# Side-chain replacements in a minibinder for a LuxR-related regulator

The starting design was a 64-residue minibinder, with a short strand followed by helices, set against a LuxR C-terminal-related transcriptional regulator from an unclassified Oceanobacter. The target sequence may be only one domain of that protein.

Target: MDRQYSTDRRYILLFGRQNLQNAILLDYIQTHLGLHAQLVHKLAWPPAHFPADGQTLLMFDTDGVRPERLARILDEIYEADAVSLIGLFNVPEHHALEEFICWPRVSALFYRHTSQSLLFEGIKAVFNGELWLPRKLVNDHLERTRQRPRALEPPPVSLTGREAEILHLVETGATNQDIADALEVSTHTIKTHLYNLFKKIGVKNRVQAINWAKEHLSSITV

Starting binder: SPRRRSGPVRFSRADLDLMERVTKELRDDPATSPELSRLADELLAEFDIEGLAVLSRAFEAARQ

The predicted pose of the binder on its target:
Amino acid sequence: MDRQYSTDRRYILLFGRQNLQNAILLDYIQTHLGLHAQLVHKLAWPPAHFPADGQTLLMFDTDGVRPERLARILDEIYEADAVSLIGLFNVPEHHALEEFICWPRVSALFYRHTSQSLLFEGIKAVFNGELWLPRKLVNDHLERTRQRPRALEPPPVSLTGREAEILHLVETGATNQDIADALEVSTHTIKTHLYNLFKKIGVKNRVQAINWAKEHLSSITV
Amino acid sequence: SPRRRSGPVRFSRADLDLMERVTKELRDDPATSPELSRLADELLAEFDIEGLAVLSRAFEAARQ
Repeated sequence: MDRQYSTDRRYILLFGRQNLQNAILLDYIQTHLGLHAQLVHKLAWPPAHFPADGQTLLMFDTDGVRPERLARILDEIYEADAVSLIGLFNVPEHHALEEFICWPRVSALFYRHTSQSLLFEGIKAVFNGELWLPRKLVNDHLERTRQRPRALEPPPVSLTGREAEILHLVETGATNQDIADALEVSTHTIKTHLYNLFKKIGVKNRVQAINWAKEHLSSITV
Repeated sequence: SPRRRSGPVRFSRADLDLMERVTKELRDDPATSPELSRLADELLAEFDIEGLAVLSRAFEAARQ
């Protein structure tokens, strides 16, 4: 007989100012949706009380938040390898914050003035493993990807010193652990670097990256 | 062509990955006919996941 719960516990950490909008939102989440939710006043990682089990959605109130600051906290969450879902709300239209739909664990983006009912539909969707993103932003992303010519000669890819070092190690057959040890960073950090590096050089996997490095890296090494 | 609805959409991460894959296949395959390109663009604009999955399998089959 299965004695485990049929569903995981679900939590919301709402990062934002203590204002009327967020107080009402928090109360409604707790009482109407039946979720554990708390307000985190400081836009910093880690929060004082992070749930040890279950599924946690991090909701960031972006009102008045600079994109650079949001990027830094998201990087900290990613480097910490925290198992979290991420939602952004109060996003202004036609703003740099819209580009965060491409950030690895962002599952939802809600514009400023999104209705409360749509906000809650989006929260439910994210907990069900879905994305909740503006159609226009997804369409624009796909259209730009389609129109960016891969075959047009970019100049030789401009790799940072760290990127070139990682590719050299990949070319030699180093594992992520080997690279992490050599560079004195975590394997999580190496996974992030490889993901971004593979996208930058236009390859889908490690074999393609090795081949790319053999063709290009000797011409761009120090 | 007429603009599709601009409201939020819900789909899985796998659906997004599929849309990105089809988009990149169209970009990278010079043999893609104008008709196939227009069909794929329509499927992407409609977020037609079933149609995109069929198209993606066809791309894979053509490479074998």

The binder's strand paired with the target's strand through backbone hydrogen bonds at target Leu131 and Leu133. Its first helix lay along target His141, Leu142 and Thr145, its second reached target Arg146, and the following loop sat beside target Arg135, Val138 and Asn139.

All structures and binding outcomes here came from computation, and none was measured. Each mutant was built on the running best and compared with it. Replacements always refer to binder residues.

## Glutamate 25 to tyrosine and aspartate 41 to glutamate

Changing glutamate 25 to tyrosine and aspartate 41 to glutamate made essentially no difference to predicted binding. Position 25, in the first helix, had no lasting contact with the target as either residue. In the second helix, the longer Glu41 kept the salt bridge that Asp41 had made with target Arg146, although binder Ser37 lost its hydrogen bond to that arginine. The starting design remained the running best.

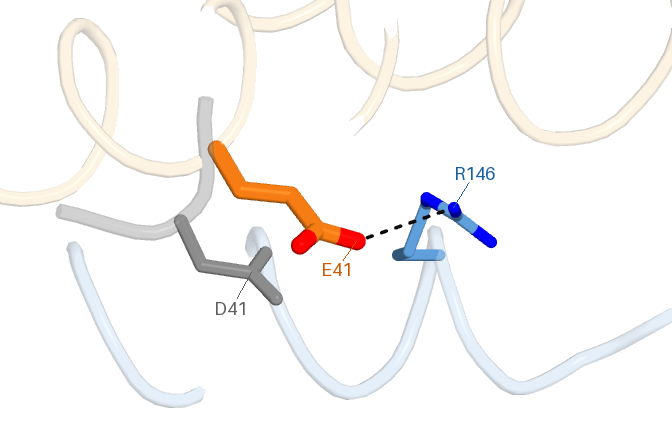
Aspartate 41 to glutamate beside target Arg146, with the old side chain in gray, the new one in orange and target residues in blue. In every panel, a dashed line is a polar contact in that particular model; the text follows the consensus of the predictions, so the two can differ.

## Glutamate 20 to isoleucine

Think of glutamate 20 to isoleucine as a downgrade to predicted binding. Glu20, in the first helix, had hydrogen-bonded to target His141, which a hydrocarbon side chain cannot do. The mutant could not be placed reliably on the target, so blaming that missing bond is an inference. Glu20 stayed.

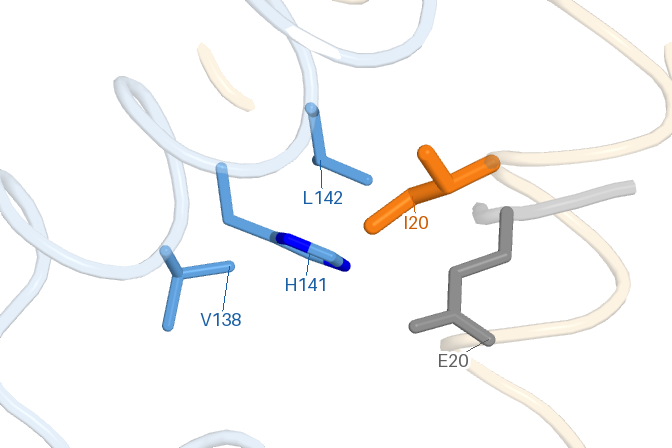
Glutamate 20 to isoleucine, overlaid on the earlier pose, with target Val138, His141 and Leu142.

## Phenylalanine 11 to glutamine

With phenylalanine 11 changed to glutamine, predicted binding diminished. Phe11 had joined the strand pairing at target Leu131 and rested its ring against target Leu131, Leu133 and Val138. The mutant's placement was uncertain, but a polar amide would probably be poorly satisfied in such a greasy patch. The replacement was dropped.

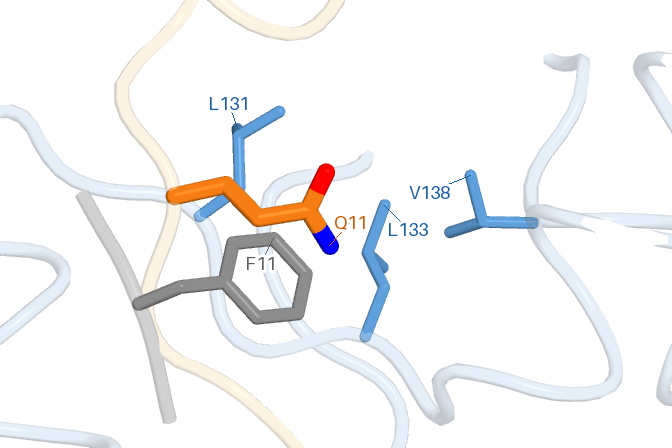
Phenylalanine 11 to glutamine, with target Leu131, Leu133 and Val138.

## Glutamate 20 to arginine and arginine 27 to glutamate

Next to the running best, the mutant combining glutamate 20 to arginine with arginine 27 to glutamate was predicted to bind worse. Arg27, in the first helix, had sat near the like-charged target Arg150, so an acid there looked reasonable on paper. However, the pair also removed the carboxylate that bonded to target His141. No dependable pose emerged, this mutant alone could not apportion the blame, and neither replacement was kept.

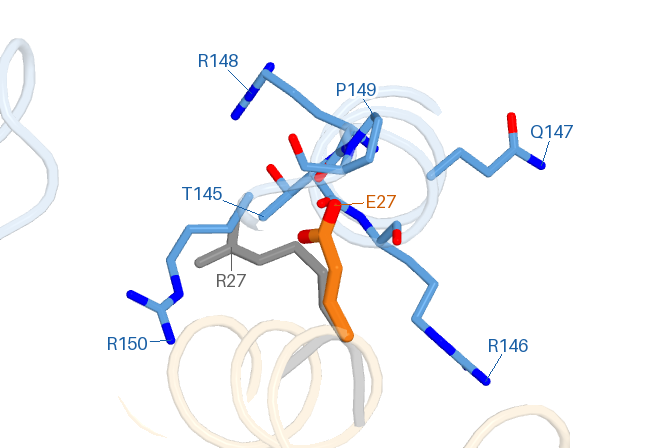
Arginine 27 to glutamate, overlaid on the earlier pose, with target Thr145 through Arg150.

## Valine 9 to isoleucine

Valine 9 to isoleucine left predicted binding about level with the running best. Both residues made the backbone hydrogen bond to target Leu133 and leaned against target Arg135, and isoleucine also reached target Val138. Both are beta-branched and comfortable in a strand, which may explain the tolerance. The extra contact brought no clear benefit, so Val9 stayed.

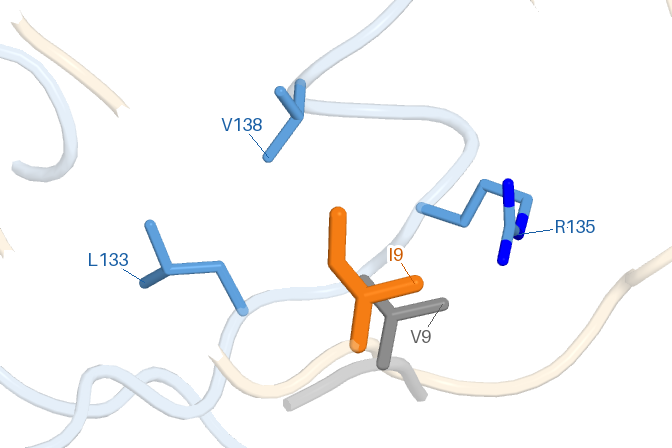
Valine 9 to isoleucine, with target Leu133, Arg135 and Val138.

## Methionine 19 to arginine

Methionine 19 to arginine amounted to a downgrade in modelled binding. Met19 had extended from the first helix to target Leu142, a simple hydrophobic contact. The mutant had no trustworthy pose, but bringing a charged group against leucine would likely cost hydration with little in return. Met19 was retained.

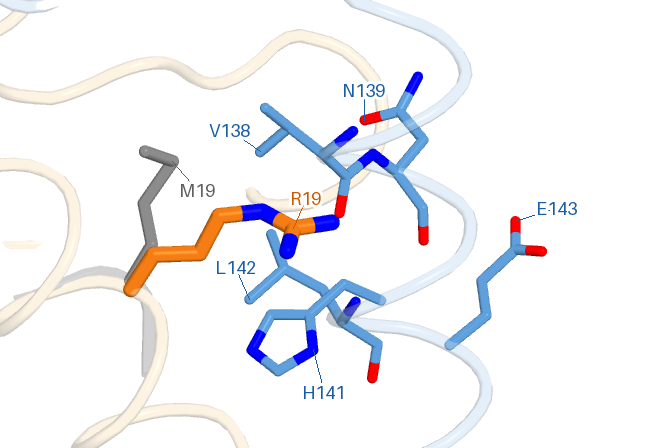
Methionine 19 to arginine, overlaid on the earlier pose, with target Val138, Asn139, His141, Leu142 and Glu143.

## Phenylalanine 47 to leucine

For the phenylalanine 47 to leucine mutant, expected binding weakened. Phe47, in the loop after the second helix, had lain against target Arg135, Val138 and Asn139. Leucine preserved the hydrophobic character but changed the shape. Without a reliable placement for the mutant, the contacts could not explain the loss, and the replacement was discarded.

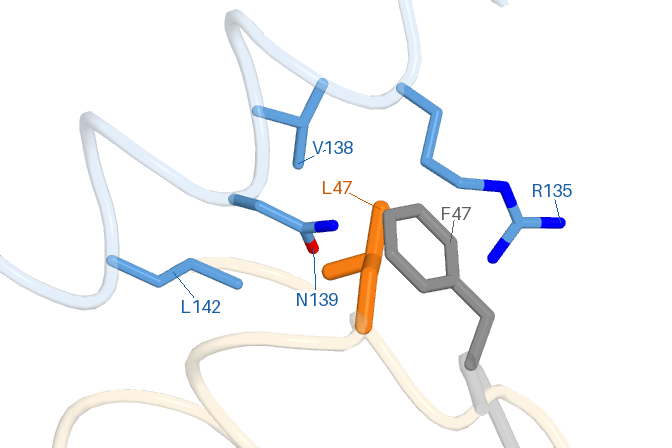
Phenylalanine 47 to leucine, overlaid on the earlier pose, with target Arg135, Val138, Asn139 and Leu142.

## Glycine 7 to aspartate

Compared with the running best, the glycine 7 to aspartate mutant was predicted to bind better. This loop position just before the strand kept its backbone hydrogen bond to target Arg135, and the new side chain made no contact of its own. Elsewhere, binder Arg5 gained a backbone bond to target Lys136, binder Arg3 came near the like-charged target Arg135, and binder Asp28 lost its salt bridge to target Arg150.

Those mixed changes did not settle the cause, though replacing a flexible glycine may have steadied the approach to the strand. Asp7 was carried forward.

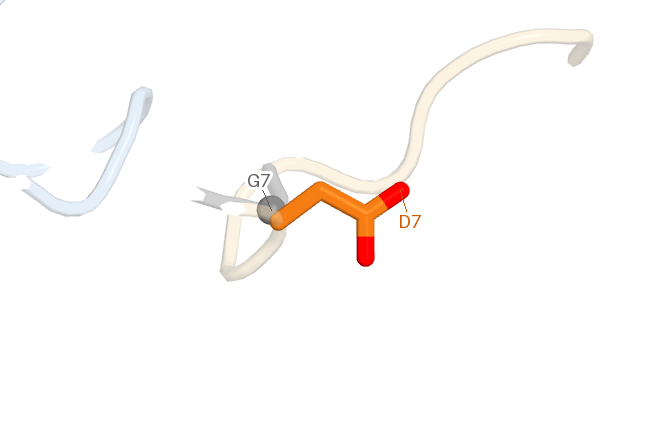
Glycine 7 to aspartate, with no target residue close enough to be drawn.

## Leucine 16 to methionine

Leucine 16 to methionine produced no real change in computed binding. Leu16, in the first helix, had touched target Leu131, and the longer, more flexible methionine reached target Val138 as well. As at position 9, extending a hydrophobic contact toward that valine was apparently not enough to matter. Leu16 stayed.

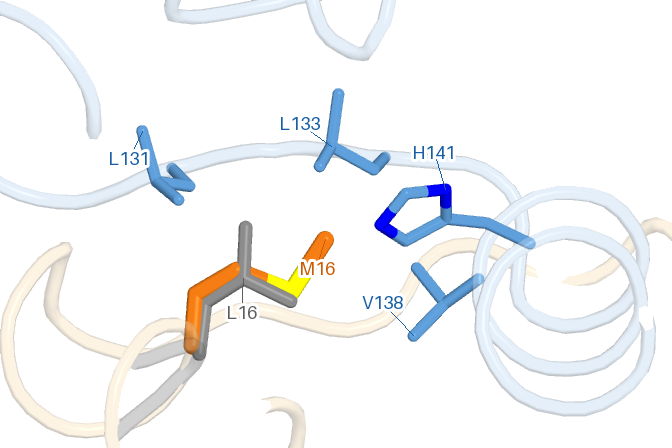
Leucine 16 to methionine, with target Leu131, Leu133, Val138 and His141.

## Phenylalanine 11 to isoleucine

Think of phenylalanine 11 to isoleucine as an upgrade to predicted binding. Ile11 kept both the backbone bond and the side-chain contact with target Leu131, while giving up the ring's contacts with target Leu133 and Val138. Less contact would not itself explain a gain. Possibly beta-branching favored the strand conformation while keeping the site nonpolar, which glutamine had not done. This mutant became the running best.

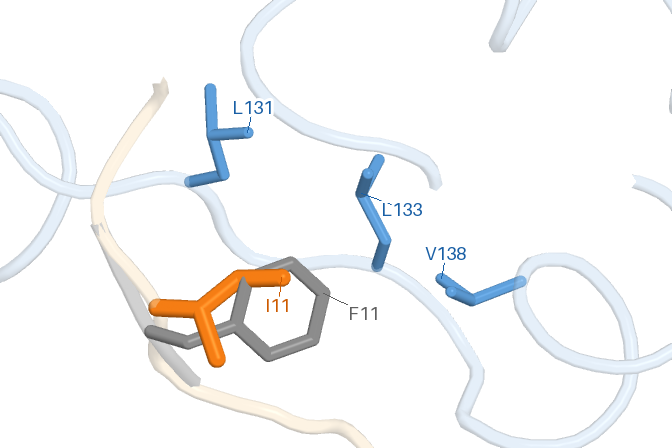
Phenylalanine 11 to isoleucine, with target Leu131, Leu133 and Val138.

## Arginine 27 to methionine

When arginine 27 was changed to methionine, modelled binding diminished. In the running best, Arg27 hydrogen-bonded to the backbone of target Thr145 and lay against target Arg146, despite the like charge of target Arg148 nearby. Methionine kept only the contact with Arg146, and binder Leu26 and Ser37 lost their interactions with that residue.

The hydrogen bond was probably worth more than relief from repulsion. The glutamate tried earlier could not have donated it either. Arg27 stayed.

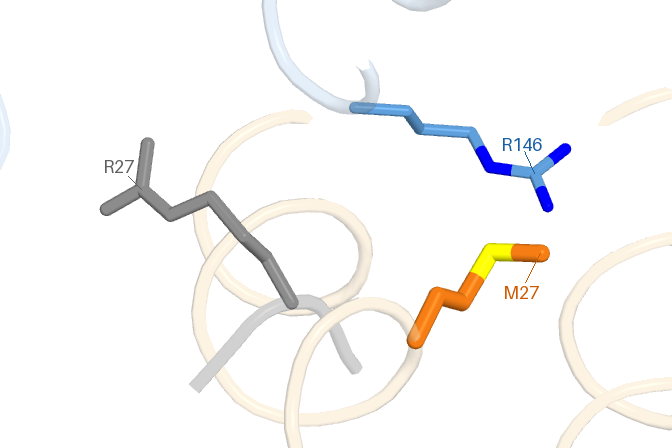
Arginine 27 to methionine beside target Arg146, with the old binder overlaid on the new pose.

## Isoleucine 11 to lysine

Next to the running best, the isoleucine 11 to lysine mutant was predicted to bind far worse. Ile11 had nestled against target Leu131, whereas the lysine mutant found no convincing position on the target. Taken with phenylalanine and glutamine, this suggested that the site needed a hydrophobic side chain and tolerated neither an amide nor a positive charge. Ile11 was retained.

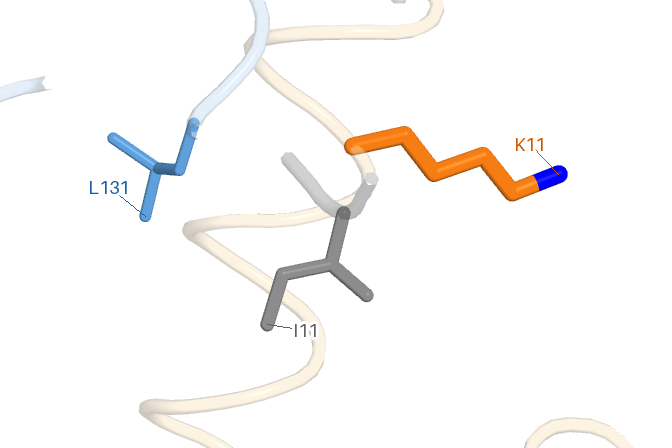
Isoleucine 11 to lysine, overlaid on the earlier pose, with target Leu131.

## Glutamate 20 to arginine

Glutamate 20 to arginine, this time alone, was a large regression in predicted binding. Glu20 had both touched and hydrogen-bonded to target His141, and the mutant could not be positioned with any certainty. This replacement could therefore have accounted for the earlier paired loss, although the background had since changed. With isoleucine also faring badly, the site seemed to favor an acidic hydrogen-bond acceptor. Glu20 stayed.

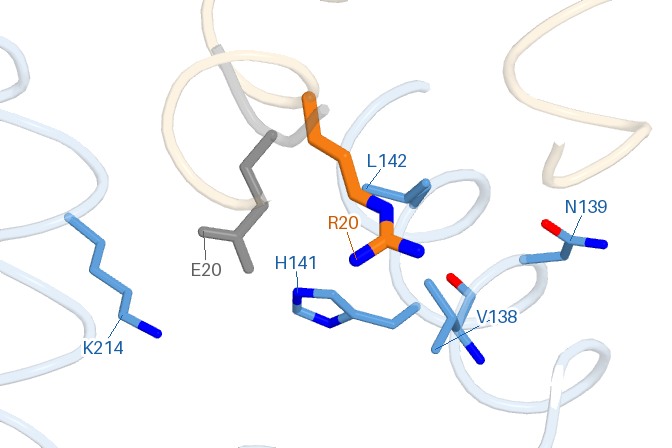
Glutamate 20 to arginine, overlaid on the earlier pose, with target Val138, Asn139, His141, Leu142 and Lys214.

## Phenylalanine 47 to glycine

Phenylalanine 47 to glycine counted as an upgrade to computed binding. The ring's contacts with target Arg135, Val138 and Asn139 disappeared, and Gly47 instead made a backbone hydrogen bond to Arg135. The first helix's contacts shifted too. Binder Glu20 and Lys24 gained salt bridges to target Lys214 and Glu171, respectively, and binder Arg13 met target Pro104. Binder Thr23 and Leu26 lost contact with target Thr145 and Arg146, while Arg27 no longer sat close to the charge of target Arg148.

Removing the side chain may have let the loop and helices settle differently, in a way that the still bulky leucine had not allowed. Gly47 was carried forward.

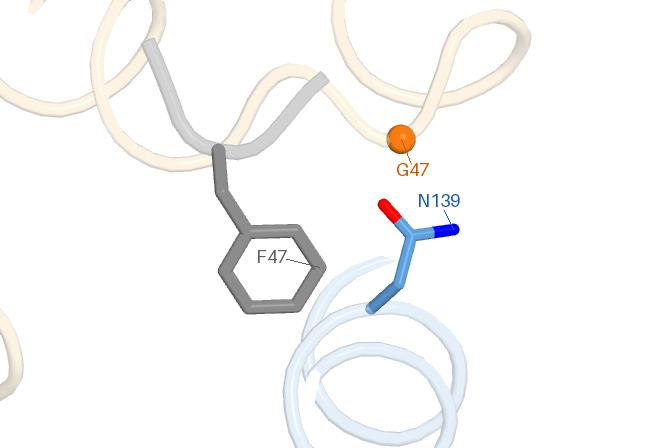
Phenylalanine 47 to glycine near target Asn139, with the old binder overlaid on the new pose.

## Proline 8 to tryptophan and glycine 47 to proline

With proline 8 changed to tryptophan and glycine 47 to proline, predicted binding was enhanced. Pro8, at the start of the strand, had touched only target Trp132. Trp8 spread across target Phe110, Leu118, Trp132, Leu133 and Pro134, and its backbone hydrogen-bonded to target Arg135. Pro47 traded glycine's backbone bond for contact with target Arg135 and Asn139. The binder's N-terminus also gained contacts, with Ser1 bonding to target Glu93, Pro2 meeting target Tyr111 and Arg5 meeting target Leu118.

A broad indole suits such a hydrophobic surface, and a compact proline could have stiffened the loop. Neither was tried alone, so the credit belonged to the pair, and both were kept.

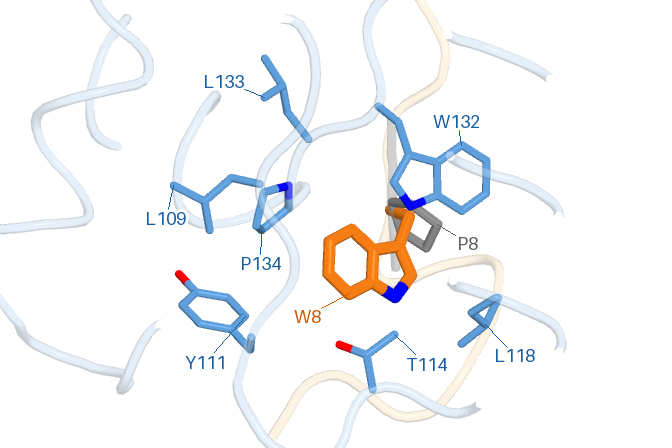
Proline 8 to tryptophan, with target Leu109, Tyr111, Thr114, Leu118, Trp132, Leu133 and Pro134.

## Glutamate 50 to glutamine

Relative to the running best, the glutamate 50 to glutamine mutant was expected to bind much worse. Glu50, in the third helix, had formed a salt bridge with target Arg135, while Gln50 held no persistent contact. Binder Leu44, Pro47 and Ile49 also lost contacts with target Glu143, Arg135 and Asn139, respectively. Since glutamine is nearly the same size, the charge was probably what anchored this region. Glu50 stayed.

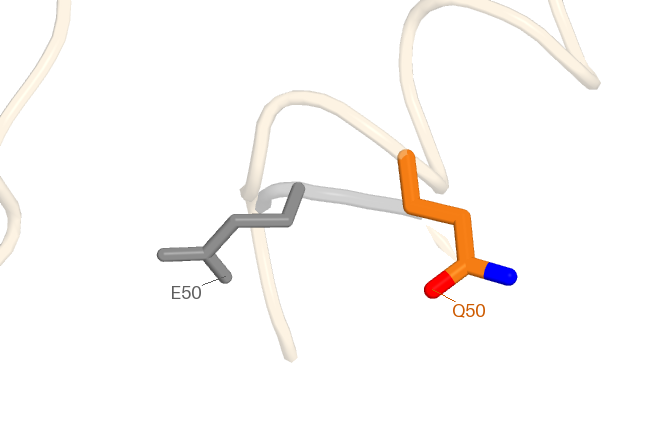
Glutamate 50 to glutamine, with the old binder overlaid on the new pose and no target residue close enough to be drawn.

## Leucine 44 to isoleucine

Leucine 44 to isoleucine was a major regression in modelled binding. Leu44, in the second helix, had made a backbone hydrogen bond to target Asn139 and rested against target Glu143 and Arg146. Ile44 touched target Leu142 instead. Binder Thr23 regained target Thr145, but binder Ser37 lost its backbone bond to target Arg146, and binder Pro47 and Ile49 lost contact with target Asn139 and Val138.

Beta-branching, which seemed to suit the strand, is less comfortable in a helix and may have displaced this segment. Leu44 was retained.

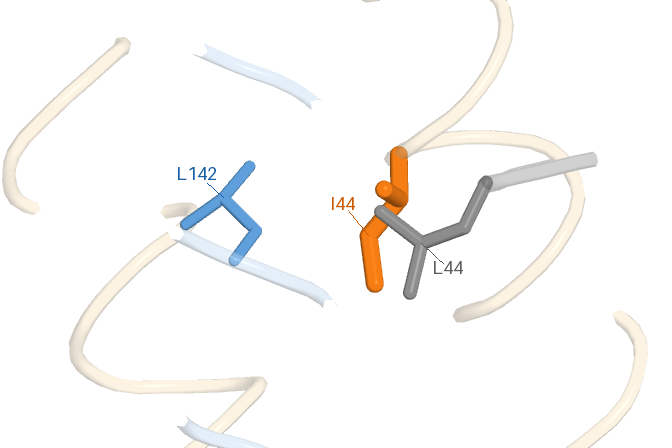
Leucine 44 to isoleucine beside target Leu142, with the old binder overlaid on the new pose.

## What this target wants from a binder

The best design overall carried Asp7, Trp8, Ile11 and Pro47. It was predicted to bind far better than the start, and its interface was modelled with confidence.

Final binder: SPRRRSDWVRISRADLDLMERVTKELRDDPATSPELSRLADELLAEPDIEGLAVLSRAFEAARQ

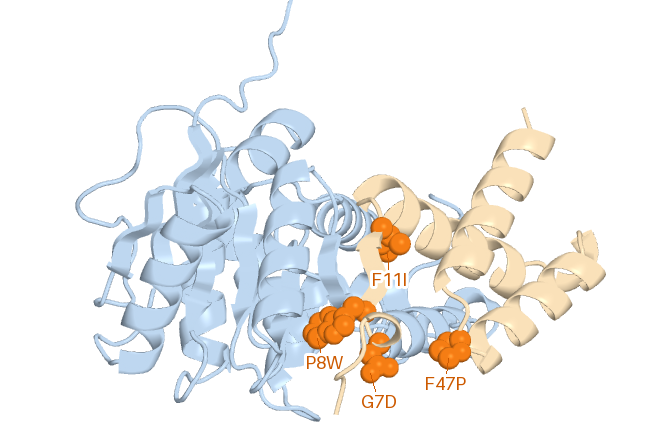
The final complex, with the target in pale blue, the binder in pale orange and the side chains that differ from the start as orange spheres.

The predictions favored a binder strand paired with target Leu131 and Leu133, with valine or isoleucine at position 9 and a hydrophobic residue at 11, where isoleucine did best. They preferred aspartate to glycine at 7. Tryptophan at 8 covered the surface around target Trp132, though its support came only in combination with Pro47.

Along the binder's helices, the predictions favored nonpolar Met19 against target Leu142, acidic Glu20 by target His141 and Lys214, and Arg27 donating a hydrogen bond to the backbone of target Thr145. Farther on, they favored leucine at 44, a compact residue at 47 and a negative charge at 50 facing target Arg135.

They disfavored polar or charged residues at 11, arginine at 19, removal of the acid at 20 or 50, methionine at 27, isoleucine at 44 and leucine at 47. Simply adding hydrophobic contact with target Val138 from position 9 or 16 brought no predicted gain.